A tyrosine sits among charged and greasy neighbours on the helical surface of our target, a chemoreceptor zinc-binding domain-containing protein from an unclassified Hydrogenobaculum. A 69-residue minibinder is modelled against this surface. All structures and changes in binding here are computed, not measured.

The target sequence: MSSLDRDALYRLDILVRYCEDTLSKLNSIKEQLNSDSLLNKLVEGIRMHELYILNFKKFLNGEIDWIPPKYTQCNFGKIYYSIDKSYISKTYGEAAASMFERIGNIHMSFHETAEECLKCKNNQEFKMLIVELASKSSMLVDMALRLSATLSRN

The starting binder: MEERRRRSRRRIRRALREIIRDRRERAIEFLMELVREFAAKGDPPDPESARSALDDFVRFLRPYDDFLD

Co-folded model of the target and the binder:
Amino acid sequence: MSSLDRDALYRLDILVRYCEDTLSKLNSIKEQLNSDSLLNKLVEGIRMHELYILNFKKFLNGEIDWIPPKYTQCNFGKIYYSIDKSYISKTYGEAAASMFERIGNIHMSFHETAEECLKCKNNQEFKMLIVELASKSSMLVDMALRLSATLSRN
Amino acid sequence: MEERRRRSRRRIRRALREIIRDRRERAIEFLMELVREFAAKGDPPDPESARSALDDFVRFLRPYDDFLD
């Protein structure tokens, strides 16, 4: 078995563990939130992205029968595109709205990389795509958490 | 009752900040290790591409936002 394939998949397991840790902490926070609040929606969105990473790794391993959804149809996307950006602008200001828009752009770019991973036939390219995927996932989670923290000030 | 709500929001914000800090540290460490391992093991057709992903994340972090204040 190629050490390249094992190394890339092994590194996904490490990322998955970090995602599981983040998910556990977010579950605790979510229990304290009003179920109808925008903050609750954002925290739920972040949780849904972390679950996408878990499923994506399982799918790549052949462990689950999963049709990787496109960015508008994934659970993060369903939440994200249900939120009115103009409400954010009016309620929390243009800086918050700009962060929200950046989250959408990062999310779309993440899914583009995920699709490249699914089509990739070259182990060396796959390895590089996994680095890009992890970077974009981390940027998405970081920006979404920053917006969540901003919304929690009031 | 209002003071309890304010204490709760401060607690939540603090928890979110801790998650951000922890996740950033883990992400940086993870990406650096991936870049080093992949570059060292391979005939990298493009070590700039591996470095670029890390540089993009680091550049993303440089405009430090106010939420940590």
């Amino acid at each position: 078995m190629s050490s390249l394939d094992r190394d890339a998949l092994y590194r996904l397991d490490i990322l998955v563990r970090y995602c599981e840790d983040t998910l556990s902490k977010l579950n605790s926070i979510k229990e304290q939130l009003n179920s109808d609040s925008l903050l609750n929606k954002l925290v739920e969105g972040i949780r849904m992205h972390e679950l996408y990473i878990l499923n994506f790794k399982k799918f790549l391993n052949g462990e689950i029968d999963w049709i990787p959804p496109k960015y508008t149809q994934c659970n993060f996307g369903k939440i994200y595109y249900s939120i009115d950006k103009s409400y954010i602008s009016k309620t929390y200001g243009e800086a918050a709205a700009s962060m929200f828009e950046r989250i959408g752009n990062i999310h779309m770019s993440f899914h583009e990389t995920a699709e490249e991973c699914l089509k990739c036939k070259n182990n060396q390219e796959f390895k590089m795509l996994i680095v890009e995927l992890a970077s974009k996932s981390s940027m998405l989670v970081d920006m979404a958490l920053r917006l969540s923290a901003t919304l929690s000030r009031n | 009752m209002e003071e309890r709500r304010r204490r709760s929001r401060r607690r939540i914000r603090r928890a979110l900040r801790e998650i951000i800090r922890d996740r950033r540290e883990r992400a940086i460490e993870f990406l650096m290790e991936l870049v080093r391992e992949f570059a060292a093991k391979g005939d990298p057709p493009d070590p700039e591409s591996a470095r670029s992903a890390l540089d993009d994340f680091v550049r993303f972090l440089r405009p430090y936002d106010d939420f940590l204040d």

That tyrosine is the target's Tyr18. Each candidate edits the best binder so far, called the parent sequence, and is compared with it. Edited residues belong to the binder, and the partners they touch belong to the target.

What happens with Leu34Ala and Tyr64Asn? Leu34, in the first helix, lies against Arg11 and Val131, while Tyr64, in a loop, has no steady partner.

Prediction: The candidate ranks far higher and becomes the parent sequence. Ala34 keeps only Val131, and Asn64 stays free. The binder's Pro45 gains Lys127 and its Ser49 gains Met128, so a smaller residue 34 may let this end settle closer, though neither edit is tested alone.

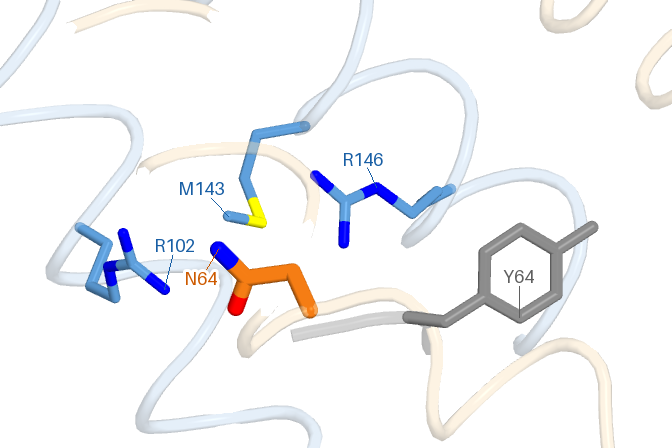
Tyr64Asn near target Arg102, Met143 and Arg146, with the old binder laid onto the new pose, the old side chain gray, the new one orange and target residues blue. Only one of the repeated predictions is pictured each time, with dashes for its possible hydrogen bonds; the discussion ignores those that don't recur across predictions.

How do Arg13Glu and Arg26Lys fare in the first helix? Arg13 hydrogen-bonds to the backbone of Ser152 and rests on Arg153, and Arg26 leans on Tyr18.

Prediction: The pair is predicted to improve binding, and both edits join the parent sequence. Glu13 forms a salt bridge with Arg153, while Lys26 keeps Tyr18 and pairs with Asp21. Better charge matching is the likely reason.

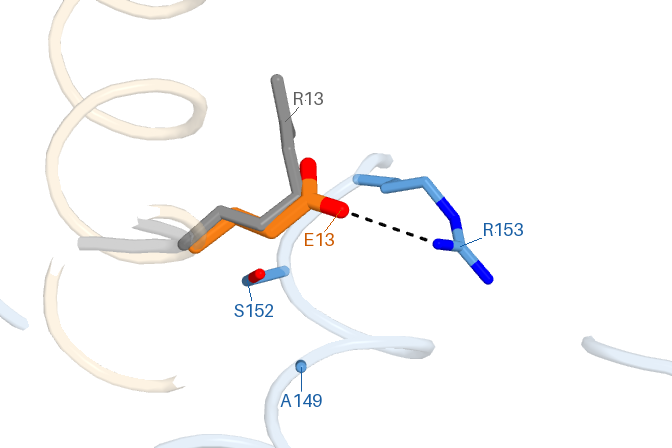
Arg13Glu beside target Ala149, Ser152 and Arg153.

What about Glu37Leu with Ser49Trp? Glu37 forms a salt bridge with Arg11, and Ser49, in the second helix, touches Met128.

Prediction: This candidate ranks lower and is set aside. Leu37 only grazes Arg11, while Trp49 covers Met128 and Glu132. The added surface apparently fails to repay the lost charge pair.

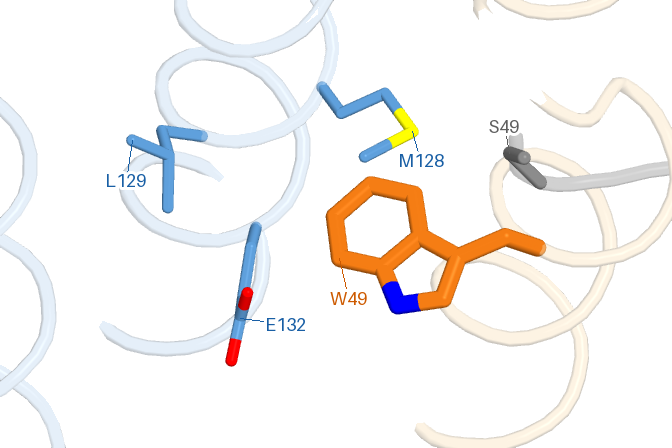
Ser49Trp with target Met128, Leu129 and Glu132.

What follows from Leu31Tyr and Ala53Ile, one in each helix? Leu31 rests on Ser135, and the backbone of Ala53 hydrogen-bonds to that same serine.

Prediction: Binding is predicted to weaken sharply, so the parent sequence stays. Tyr31 meets Val131 and Ile53 meets Glu132, both losing Ser135. The helices probably lie too close to the target here for such bulk.

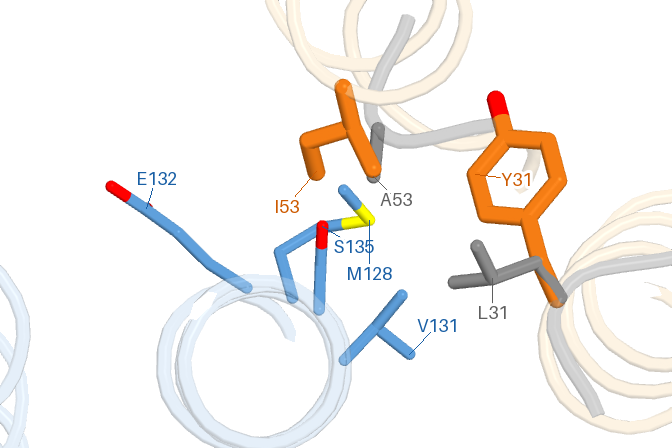
Ala53Ile and Leu31Tyr around target Met128, Val131, Glu132 and Ser135.

What do Ile19Leu and Asp56Tyr do? Ile19 nestles among Lys25, Leu26 and Leu145, while Asp56, in the second helix, just brushes Met139.

Prediction: The candidate ranks far lower and is dropped. Leu19 keeps its partners and adds Thr22, Tyr56 finds no steady contact, and the binder's Arg23 leaves Tyr18. These modest changes do not readily explain so large a loss.

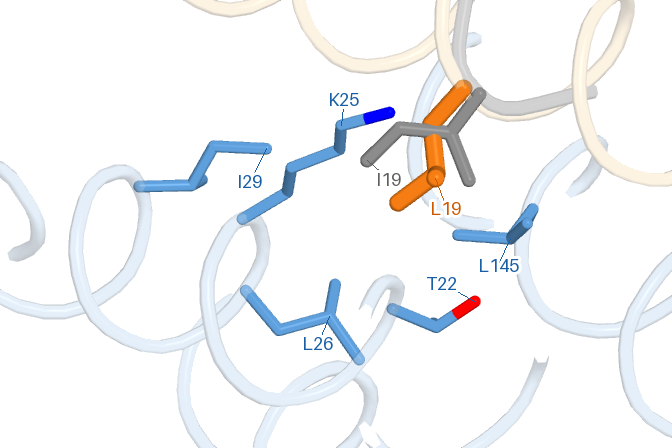
Ile19Leu among target Thr22, Lys25, Leu26, Ile29 and Leu145.

How does the first helix respond to Glu13Asn and Ile20His? Glu13 pairs with Arg153, and Ile20 lies over Leu145 and Arg146.

Prediction: These edits are predicted to impair binding severely, and neither is kept. Asn13 hydrogen-bonds to Ser152 and the backbone of Ala149, His20 touches Asp142 and Leu145, and the pose shifts. Losing a salt bridge and putting a polar ring on a greasy patch may both cost.

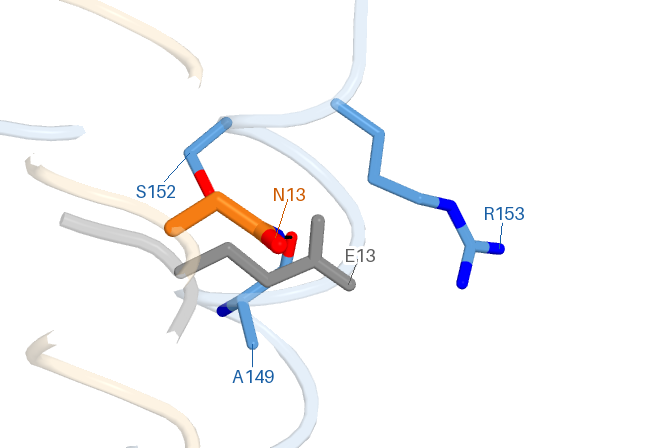
Glu13Asn beside target Ala149, Ser152 and Arg153.

What if Arg23Phe comes with Phe30Lys? Arg23 touches Tyr18, hydrogen-bonds to Thr22 and pairs with Glu50. Phe30 sits among Arg11, Ile14, Tyr18 and Ala134.

Prediction: The parent sequence holds, as this candidate ranks lower. Phe23 trades the polar links for Ser138 and Val141, keeping Tyr18. Lys30 retains Ile14 and Tyr18 but approaches Arg17, where like charges plausibly repel.

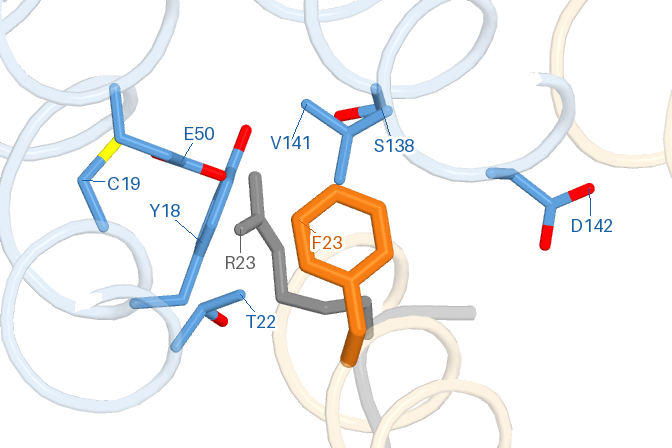
Arg23Phe with target Tyr18, Thr22, Glu50, Ser138 and Val141.

Where do Phe57Leu and Leu61Phe lead? In the second helix, Phe57 covers Ser138 and Met139, and Leu61 skims Asp142.

Prediction: The ranking is essentially unchanged, and the parent sequence stays. Leu57 keeps only Met139, while Phe61 settles against Asp142. The gain may offset the loss, or neither may matter much.

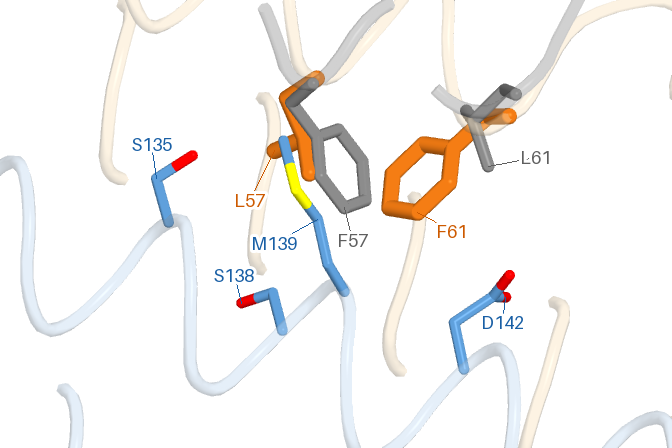
Phe57Leu and Leu61Phe facing target Ser135, Ser138, Met139 and Asp142.

What comes of Ile12Leu with Arg23Val? Ile12, early in the first helix, touches Leu33, and Arg23 engages Tyr18, Thr22 and Glu50.

Prediction: The candidate ranks about level and is not adopted. Leu12 adds Ile29, Gln32 and Ser152, while Val23 touches only Val141. The salt bridge to Glu50 thus seems dispensable, unless Leu12 compensates.

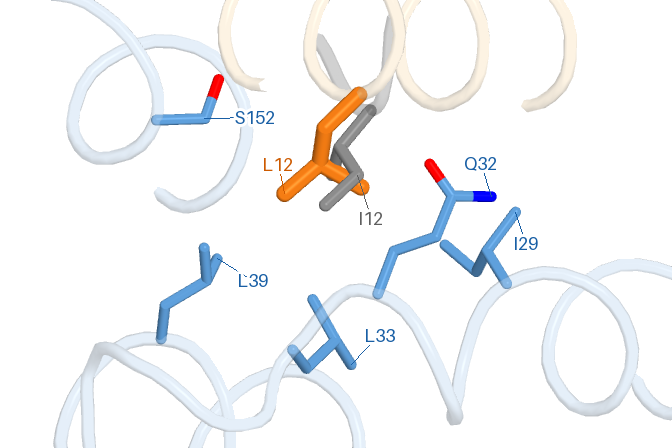
Ile12Leu among target Ile29, Gln32, Leu33, Leu39 and Ser152.

How does the second helix take Ala53Gly and Phe57Ile? Ala53 makes its backbone hydrogen bond to Ser135, and Phe57 lies on Ser138 and Met139.

Prediction: A large loss of binding is predicted, and the edits are discarded. Gly53 has no steady partner, and Ile57 scarcely reaches Ser135. Flexible glycine and branched isoleucine both favor helices less than alanine does, which may loosen this segment.

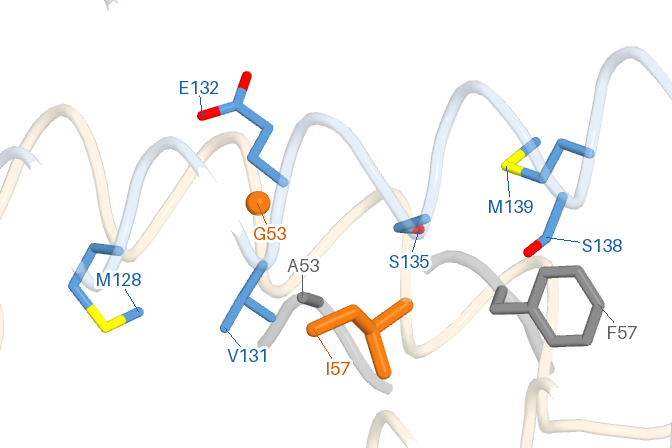
Phe57Ile and Ala53Gly near target Val131, Glu132, Ser135, Ser138 and Met139.

What happens with Arg24His and Lys26Ser? Arg24 forms a salt bridge with Asp142, close to Arg146, and Lys26 touches Tyr18 and pairs with Asp21.

Prediction: The candidate falls far below the parent sequence, which stays. His24 hydrogen-bonds to Asp142 and Ser26 still touches Tyr18, but both salt bridges vanish. Short, largely neutral side chains seem poor substitutes opposite these aspartates.

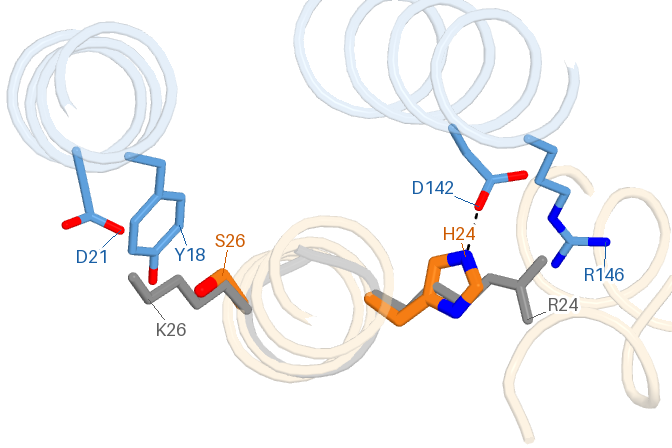
Arg24His and Lys26Ser with target Tyr18, Asp21, Asp142 and Arg146.

What about Arg23Asn with Phe38Glu? Arg23 spans Tyr18, Thr22 and Glu50, and Phe38, late in the first helix, rests on Lys127 and Val131.

Prediction: Binding is predicted to stay much the same, as does the parent sequence. Asn23 keeps only the hydrogen bond to Thr22, and Glu38 touches Met128. Despite their contacts, neither old side chain appears essential.

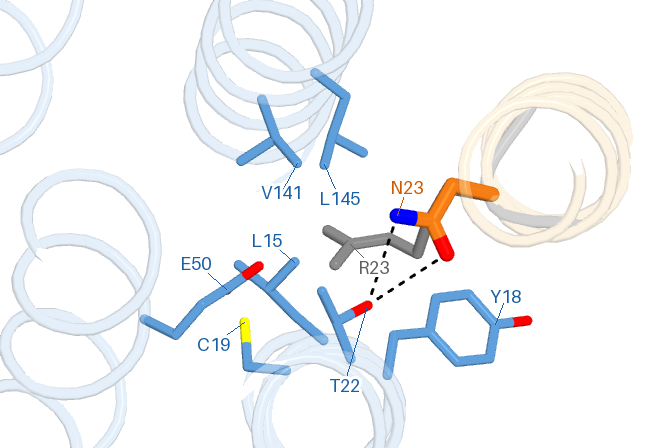
Arg23Asn among target Leu15, Tyr18, Thr22, Glu50 and Val141.

How does Arg24His fare alongside Ala34Gln? Arg24 pairs with Asp142, and Ala34 sits against Val131.

Prediction: This pair ranks far lower and is left behind. His24 again offers a hydrogen bond in place of the salt bridge. Gln34 keeps Val131 and hydrogen-bonds to Arg11, but restores bulk where leucine once stood. Either change could contribute.

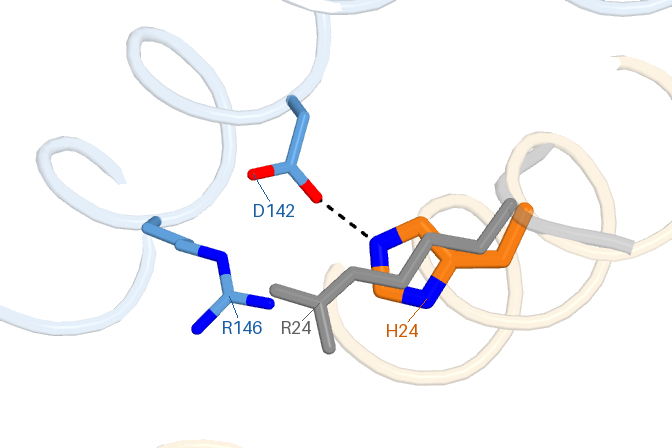
Arg24His opposite target Asp142 and Arg146.

What do Leu31Ile and Phe57Leu do together? Leu31 touches Ser135, and Phe57 touches Ser138 and Met139.

Prediction: They are predicted to weaken binding and are not kept. Ile31 adds Val131, which the binder's Ala34 loses, and Leu57 gives up Ser138. Since Leu57 appeared earlier in a level candidate, suspicion leans toward the branched Ile31, although Phe61 may have masked a cost then.

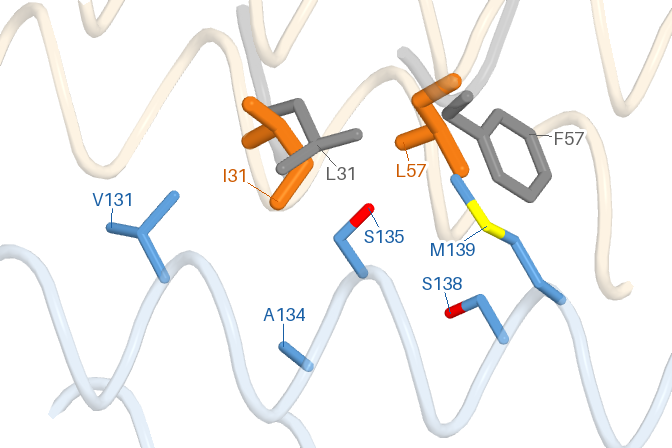
Phe57Leu and Leu31Ile near target Val131, Ala134, Ser135, Ser138 and Met139.

What follows from Ala15Ile and Ala50Ile? Ala15, in the first helix, meets Ile29, and Ala50, in the second, lightly brushes Met128.

Prediction: The ranking drops steeply, leaving the parent sequence in place. Ile15 keeps Ile29 and Ile50 presses on Met128, but the binder's Ala34, Pro44 and Pro45 lose contacts. The larger side chains may prop the surfaces apart.

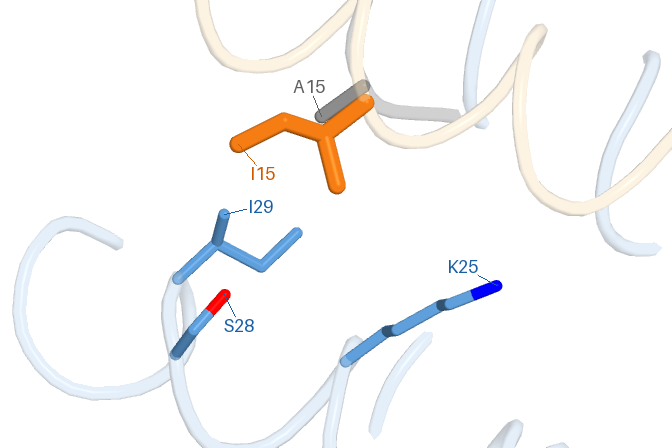
Ala15Ile beside target Lys25, Ser28 and Ile29.

What if Ile19Thr accompanies Phe57Leu? Ile19 contacts Lys25, Leu26 and Leu145, and Phe57 contacts Ser138 and Met139.

Prediction: The combination is predicted to impair binding and is passed over. Thr19 loses Leu26, and Leu57 again loses Ser138. A smaller, polar residue probably fills the greasy pocket at position 19 less well, though Leu57 may share the cost.

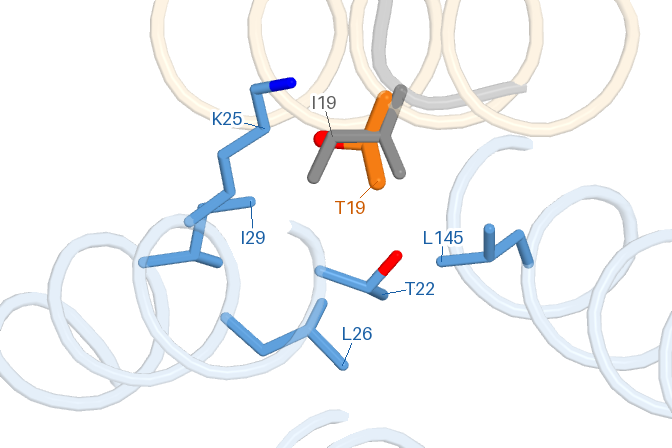
Ile19Thr among target Thr22, Lys25, Leu26, Ile29 and Leu145.

Where do Arg24Leu and Glu33Arg lead? Arg24 holds its salt bridge to Asp142, while Glu33, also in the first helix, only grazes Arg11.

Prediction: The candidate ranks far lower and is not carried forward. Leu24 touches Asp142 without matching its charge, and Arg33 skims Tyr10 and Ile14. Every candidate lacking Arg24 has fallen sharply, which points to that salt bridge, though a positive charge near Arg11 could also hurt.

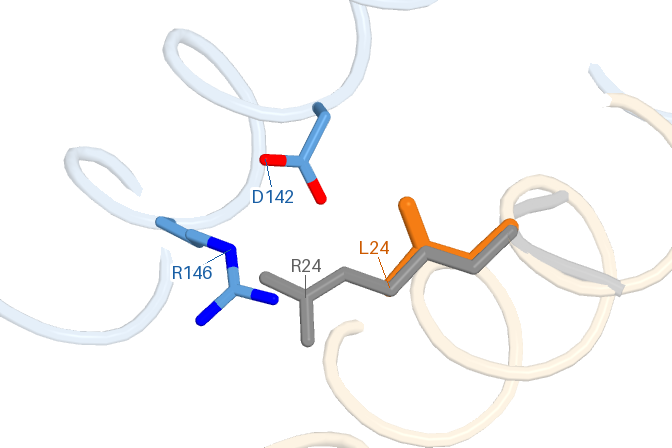
Arg24Leu opposite target Asp142 and Arg146.

What comes of Phe30Ala with Phe38His? Phe30 lies among Arg11, Ile14, Tyr18 and Ala134, and Phe38 lies on Lys127 and Val131.

Prediction: Binding is predicted to weaken greatly, and the parent sequence stands. Ala30 hardly reaches Ile14, Arg17 and Tyr18, and His38 has no steady contact. Because glutamate was tolerated at position 38, the space left by Phe30 is the likelier cause.

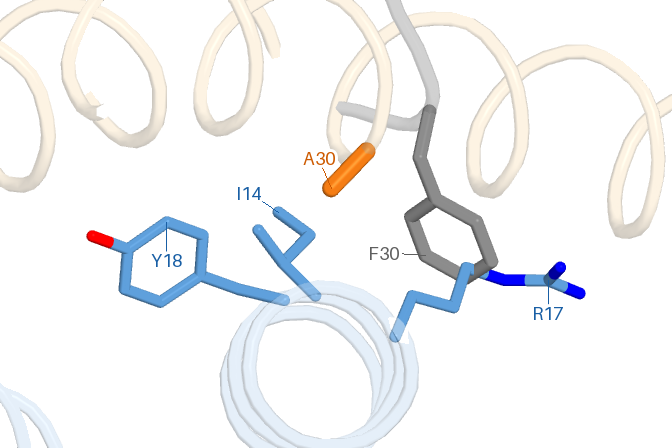
Phe30Ala near target Ile14, Arg17 and Tyr18, with the old binder laid onto the new pose.

The best design carries Leu34Ala, Tyr64Asn, Arg13Glu and Arg26Lys. It ranks far higher than the start, and its interface is predicted with confidence.

Its sequence: MEERRRRSRRRIERALREIIRDRREKAIEFLMEAVREFAAKGDPPDPESARSALDDFVRFLRPNDDFLD

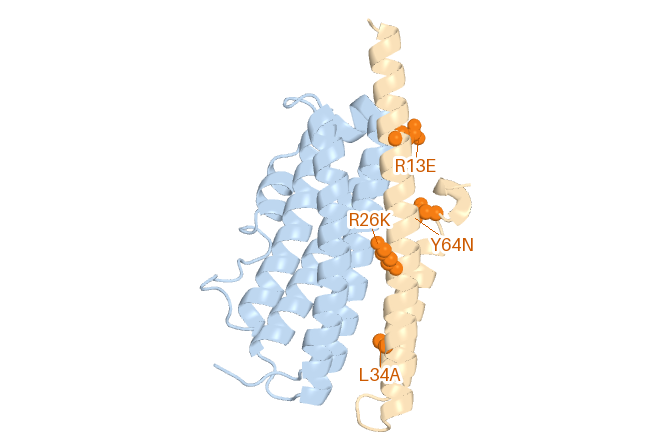
The whole final complex, with the target pale blue, the binder pale orange and the side chains that differ from the start as orange spheres.

What does this target want from a binder? Since edits came in pairs, the lessons for single positions are inferences. The predictions favor a hydrophobic core, with the binder's Phe30 against the target's Ile14 and Tyr18, and its Ile19 and Ile20 against the target's Leu145. Around that core they favor matched charges: binder Arg24, Lys26, Glu13 and Glu37 opposite target Asp142, Asp21, Arg153 and Arg11, respectively.

Where the helices approach closely, the predictions favor alanine at binder positions 15, 34, 50 and 53, leucine at 31, and a large hydrophobic residue at 57 over the target's Met139. Binder positions 12, 23, 38 and 61 look more forgiving. They disfavor adding bulk near the target's Val131 and Ser135, placing glycine in the second helix, putting polar groups in the core, and removing the positive charge opposite the target's Asp142.